# Reading an Interface: A Nanobody against a Plasmid Stabilization Protein

The target is a plasmid stabilization protein from Methanomicrobiales, possibly one domain of it. The binder is a nanobody, a single antibody domain that meets its target mainly through three loops, CDR1 to CDR3.

Target sequence: MVECKYKKACIKDLVNVPTTHKDKIAKIIFEDIPESDSIWECGLDITPMKGYPECYRVRVGKYRIGLKISDNIIKFYRIKSREEIYSVFP

Starting nanobody: QVQLQESGGGLVQAGGSLRLSCAASGRLSRVYNIGWFRQAPGKEREFVATIHQHIDDTYYTDSVKGRFTISRDNAKNTVYLQMNSLKPDDTAVYYCAASRLLLLRPTSPSEYDYWGQGTQVTVSS

Predicted starting complex, target first:
């Protein structure tokens, strides 16, 4: 399936997410995406970041998962509110 | 649904070294930490070290810092505890444990969901 890598900052961000969103985001980044053949087939609200090649955000309620996709490797960078994500990602 | 199997325990002279291994199997996707605890006779199980399974962040109890190193081999689903400069006070049953709790550094036994059967480490003077 797809190869996934995680920045330490991403894990730290996730630890601090409230429980209801934390479980859903954890399922997405540790199960749904890694166990899929393609991130595009996971039913995610995923949008490219204008002006930043290979950078995307996934919407999960008020949270955004910032990730980079390169050569079938998905690297998870940050998890922040919609207001905060652009100050730290890309 | 997670099985843990320790190996590498034994009898060693003070100042010596041992390497413990913890082979993990089963559904590991939501195992965020694998760590080591120890229990000496008449004492409570105490935290030794833990390693985060996605980012390799490590954490140690103070009494083992500089002497013990926790590491993992992702290809073998195995976590190691290299124990150097062993002291009689390190004598205990060592347990491998796995946590499904999304924390960076869980240090309490209650934060670990799966446990091995333990391996005896005896350090003689």

Residues are numbered sequentially along each chain. In this document, structures and binding effects alike are computed inferences, not laboratory observations.

In the starting model, the nanobody sits mostly against target helices that offer a greasy strip (I11, L14, F30), acidic residues (E31, E35) and lysines (K8, K12, K22). From CDR1, R30 forms a salt bridge with E31 and Y32 lies on F30. From CDR2, H52 and I55 cover I11, H54 touches Y6 and F30, and D57 pairs with K8. From CDR3, L102 rests on L14 and K22, and L104 on K12, while R105 sits close to K8, a like charge. This design is the first baseline.

## 1. D57Y and L104A

This variant makes two mutations: D to Y at position 57 in CDR2, and L to A at position 104 in CDR3. Together they are predicted to be severely damaging, and the baseline stays. In the baseline, D57 forms a salt bridge with the target's K8, and L104 covers K12. Tyrosine has no charge to offer K8, and alanine is much smaller than leucine; either loss could contribute. The variant's model is too uncertain to supply new contacts, and the pair cannot be separated.

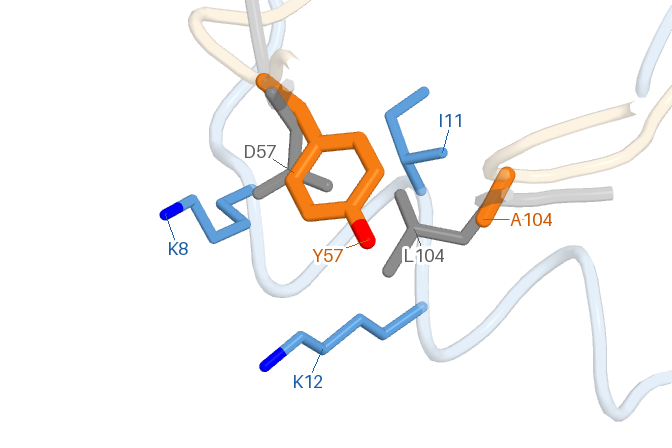
Positions 57 and 104 with D57Y and L104A, near target residues K8, I11 and K12; the old side chains are gray, the new ones orange and the target's residues blue. Throughout, dashed lines are the polar contacts of just the one model drawn; the discussion ignores those that don't recur across predictions.

## 2. R27V

Here R becomes V at position 27 in CDR1. The variant is expected to be a weaker binder, so the baseline is kept. R27 makes only slight contact with the target's E31 and E35, but its positive charge faces two acids. V27 has no lasting contact. The likely reason is the lost charge, since valine can offer these glutamates no electrostatic attraction.

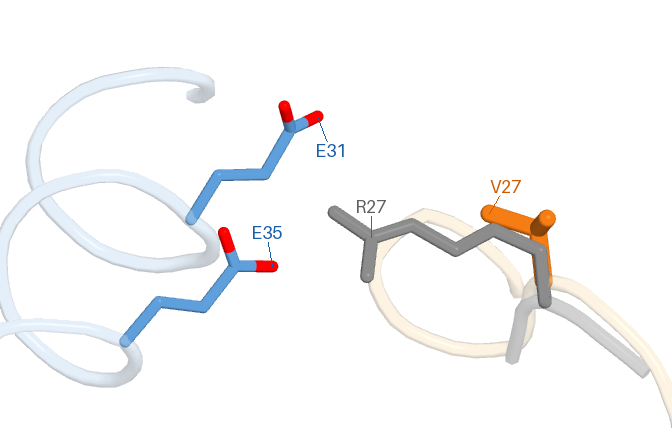
R27V in CDR1, with target residues E31 and E35.

## 3. R30K and L104I

This variant pairs R to K at position 30 in CDR1 with L to I at position 104 in CDR3. Predicted affinity falls, and the baseline is unchanged. K30 keeps the salt bridge to the target's E31 but loses the packing that R30 had against it. I104, meanwhile, touches K8 and I11 as well as K12, more than L104 did. The contacts therefore cast more suspicion on position 30, without proving it.

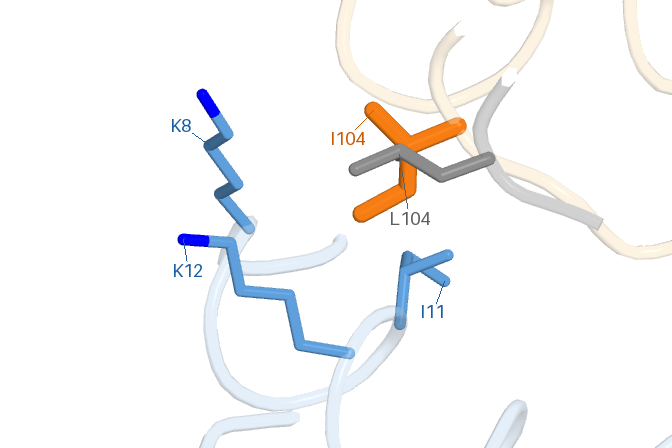
L104I in CDR3, with target residues K8, I11 and K12.

## 4. R27K

R becomes K at position 27. By the model, this variant is about as likely to bind as the baseline, which is retained. Where R27 only grazes the target's E31 and E35, K27 forms a salt bridge with E35. Both side chains are positively charged, which probably explains why the swap is tolerated when valine was not.

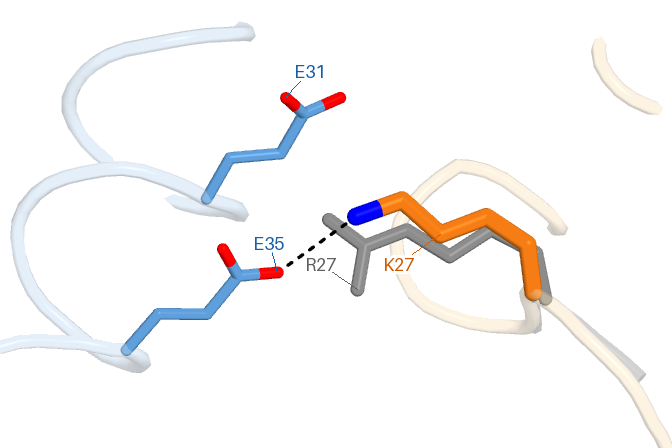
R27K in CDR1, with target residues E31 and E35.

## 5. R30N and D57E

Two mutations come together: R to N at position 30 and D to E at position 57. The variant is less likely to bind, by the model, and does not replace the baseline. N30 is neutral and merely grazes the target's E31, so the salt bridge is gone. E57 keeps its acid-to-lysine pairing with K8 and adds packing. The lost charge at position 30 is the likelier culprit, though the pair leaves this unproven.

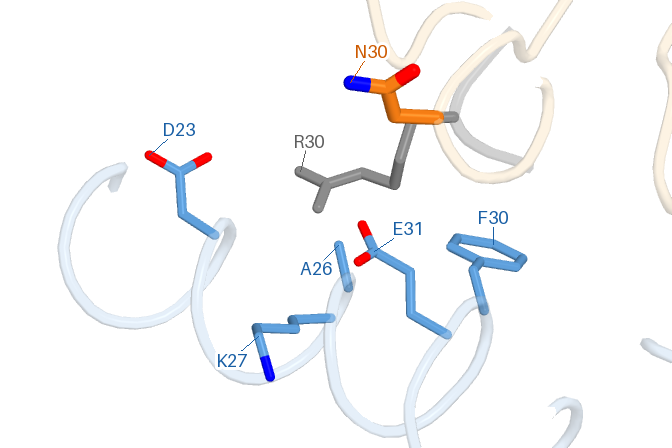
R30N in CDR1, with target residues D23, A26, K27, F30 and E31.

## 6. Y32F and L101I

Y becomes F at position 32 in CDR1, and L becomes I at position 101 in CDR3. The combination is predicted to be advantageous and becomes the new baseline. Y32 lies on the target's F30, and F32 does the same without a polar hydroxyl, which may suit this greasy contact. Position 101 has no steady target contact before or after. Neither mutation can be credited alone.

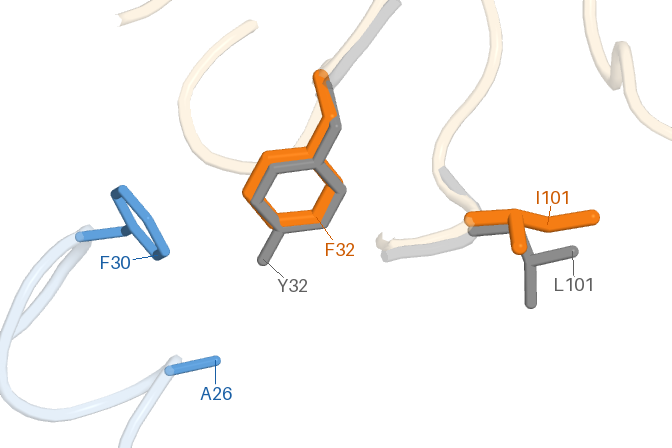
Y32F and L101I, with target residues A26 and F30.

## 7. R30H

With F32 and I101 in place, R becomes H at position 30. Predicted affinity falls sharply, and the baseline stands. R30 packs against the target's E31 and forms a salt bridge with it. H30 spreads faint contacts over A26, K27, F30 and E31 but makes no salt bridge. Histidine is usually mostly neutral near physiological pH, so it is probably a poor substitute for arginine's lasting charge.

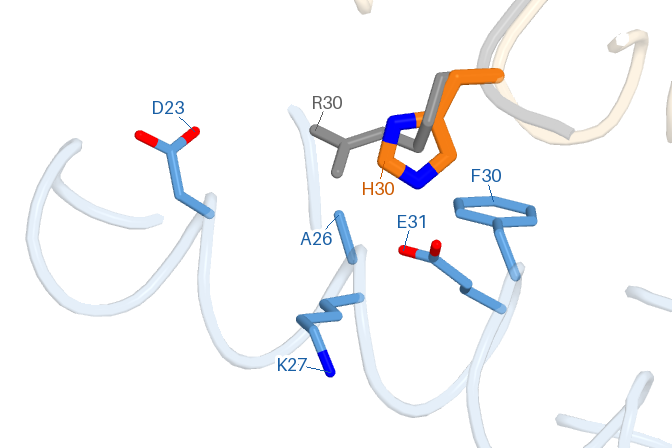
R30H in CDR1, with target residues D23, A26, K27, F30 and E31.

## 8. L103G

L becomes G at position 103 in CDR3. The variant is expected to be a stronger binder and is carried forward as the baseline. L103 has no steady contact with the target, while G103 lightly touches V15. The large leucine side chain was apparently doing no useful work here, so a small residue may simply fit this spot better.

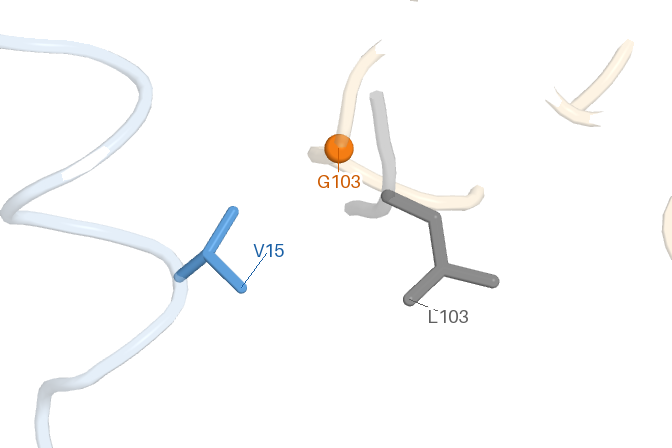
L103G in CDR3, with target residue V15.

## 9. H54Y

H becomes Y at position 54 in CDR2. This mutation is predicted to be advantageous, and Y54 joins the baseline. Both residues pack against the target's Y6 and F30, so the list of contacts does not itself explain the gain. A plausible reason is that tyrosine's larger aromatic ring offers more surface to these two aromatic neighbors.

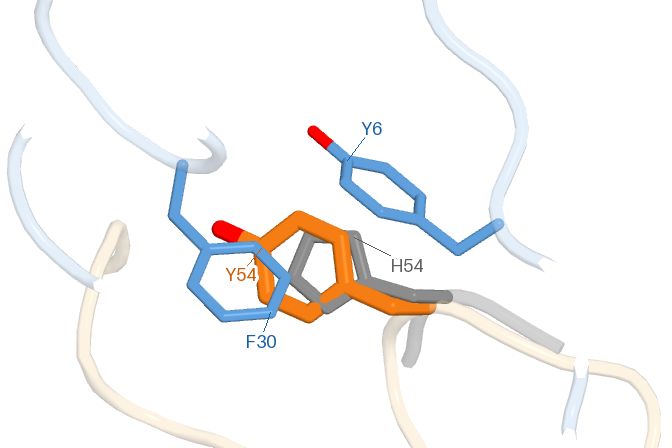
H54Y in CDR2, with target residues Y6 and F30.

## 10. R30N and G103E

This variant combines R to N at position 30 with G to E at position 103. It is expected to be a weaker binder, leaving the baseline in place. R30's salt bridge with the target's E31 disappears, and N30 finds no steady contact. E103 packs on V15, where G103 only brushed it, but a charged side chain gains little from a greasy partner. Either change could contribute.

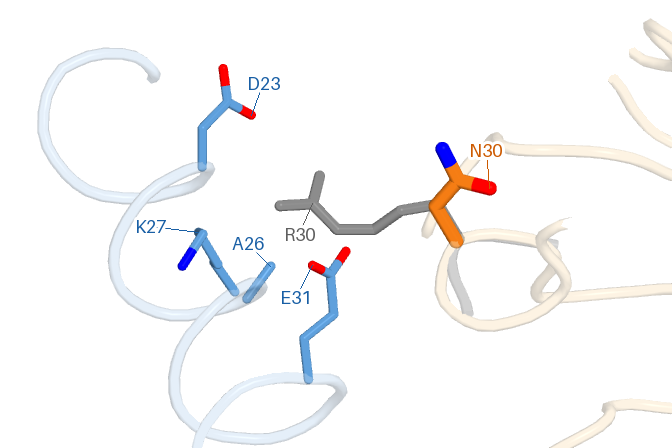
R30N in CDR1, with target residues D23, A26, K27 and E31.

## 11. L102F

L becomes F at position 102 in CDR3. The model makes this variant less likely to bind, and the baseline is kept. L102 packs on the target's L14; F102 reaches L14, K22 and A26. Elsewhere, L104 gains packing on K12 while D57 loses its packing on K8. More contacts do not bring a better prediction here, perhaps because the bulkier ring disturbs its surroundings.

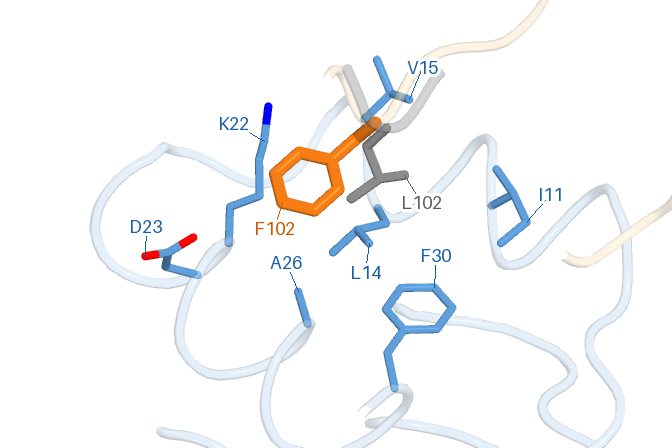
L102F in CDR3, with target residues I11, L14, V15, K22, D23, A26 and F30.

## 12. R30K

R becomes K at position 30, this time alone. The mutation is predicted to be damaging, so the baseline does not change. R30 forms a salt bridge with the target's E31, whereas K30 only skims it. Lysine keeps the positive charge, so charge alone does not seem to be enough; arginine's larger, flatter charged group may hold the glutamate better.

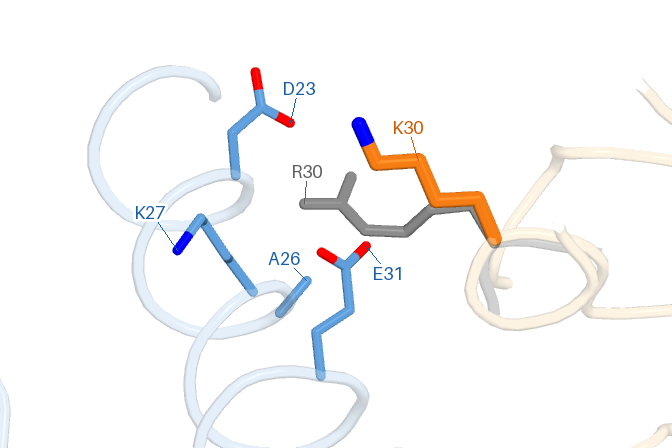
R30K in CDR1, with target residues D23, A26, K27 and E31.

## 13. R27N and L102K

R becomes N at position 27, and L becomes K at position 102. Together these mutations are predicted to be badly damaging, and the baseline remains. R27 now forms a salt bridge with the target's E35, which neutral asparagine cannot replace. L102 packs on L14, a poor partner for a charged lysine. The modelled placement is unreliable, so no new contacts can be read, and the two effects stay entangled.

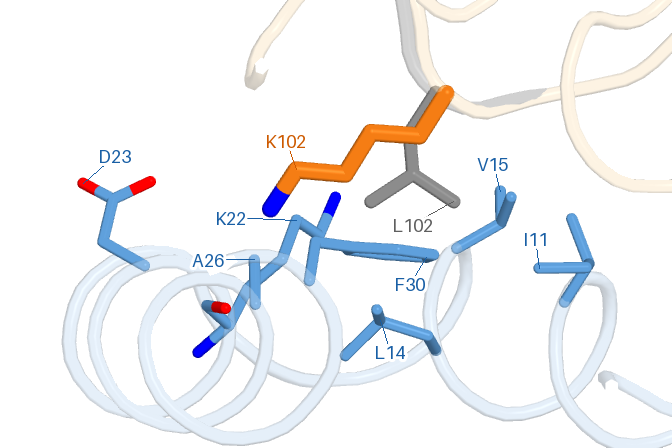
L102K laid onto the earlier design's pose, with target residues I11, L14, V15, K22, D23, A26 and F30.

## 14. G103A

G becomes A at position 103. Predicted affinity is essentially unchanged, and the baseline is retained. Like G103, A103 lightly touches the target's V15. Other contacts shift: R30 gains packing on F30 and E31, and L102 on K22, while S29 loses its hydrogen bond and packing with E31, and D57 its packing on K8. Alanine is still small, which probably explains why it is tolerated.

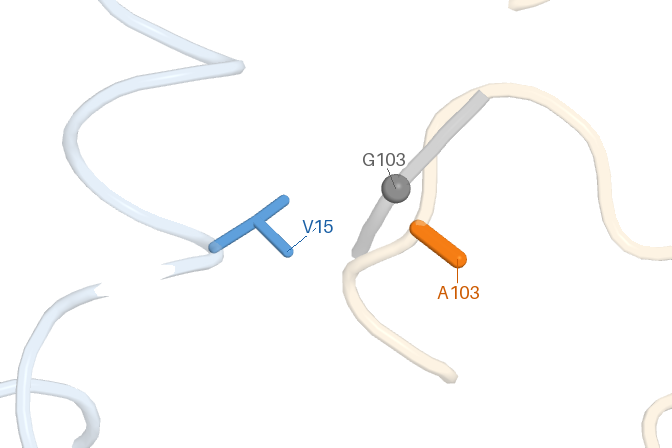
G103A in CDR3, with target residue V15.

## 15. R27N and Y54M

This variant joins R to N at position 27 with Y to M at position 54. It is expected to be a far weaker binder, and the baseline holds. N27 loses the salt bridge with the target's E35 and any steady contact. M54 still packs on Y6 and F30, but without an aromatic ring. L102 gains I11 and F30, while S29 loses E31 and I55 loses I11. The shares of blame cannot be divided.

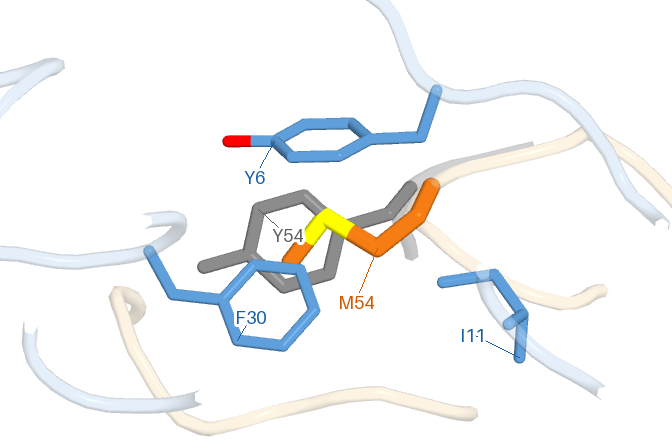
Y54M in CDR2, with target residues Y6, I11 and F30.

## 16. D57W

D becomes W at position 57. Predicted affinity falls, and the baseline is not replaced. D57 both packs on the target's K8 and forms a salt bridge with it; W57 keeps only the packing. L102 gains F30, L104 gains K12, and R105 is no longer close to K8. None of this appears to make up for the lost negative charge.

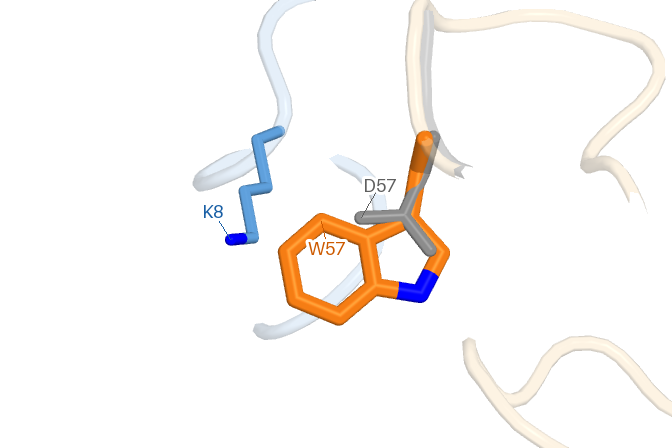
D57W in CDR2, with target residue K8.

## The resulting design

The best design carries Y32F, H54Y, L101I and L103G, and is predicted to be a much stronger binder than the start.

Final nanobody: QVQLQESGGGLVQAGGSLRLSCAASGRLSRVFNIGWFRQAPGKEREFVATIHQYIDDTYYTDSVKGRFTISRDNAKNTVYLQMNSLKPDDTAVYYCAASRILGLRPTSPSEYDYWGQGTQVTVSS

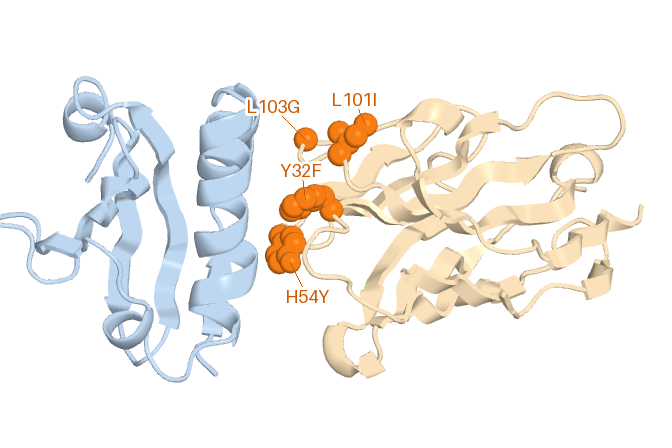
The whole final complex, target pale blue and binder pale orange, with the side chains that differ from the start as orange spheres.

## What this target wants from a binder

The predictions favor a binder that matches charge at the edges and fills the greasy middle. Position 30 is the most exacting: arginine is preferred opposite the target's E31, and lysine and histidine each fare worse alone. Position 27 needs a positive charge near E35, from arginine or lysine; valine is disfavored, and asparagine appears only in poor pairs.

Position 57 should stay acidic to pair with K8. Tryptophan alone is unfavorable, while glutamate keeps the contact but was never tested by itself. Over Y6 and F30, tyrosine is favored to histidine at position 54. Phenylalanine at position 32 also suits F30, though its benefit is not separated from that of L101I.

In CDR3, leucine is the best choice tried at position 102, against L14; phenylalanine is worse, and lysine belongs to a failing pair. Position 103 favors glycine or alanine over leucine. Position 104 remains unsettled, since its changes were only tried alongside others. Above all, the predictions advise against giving up a salt bridge for extra packing, or counting contacts as if all were equal.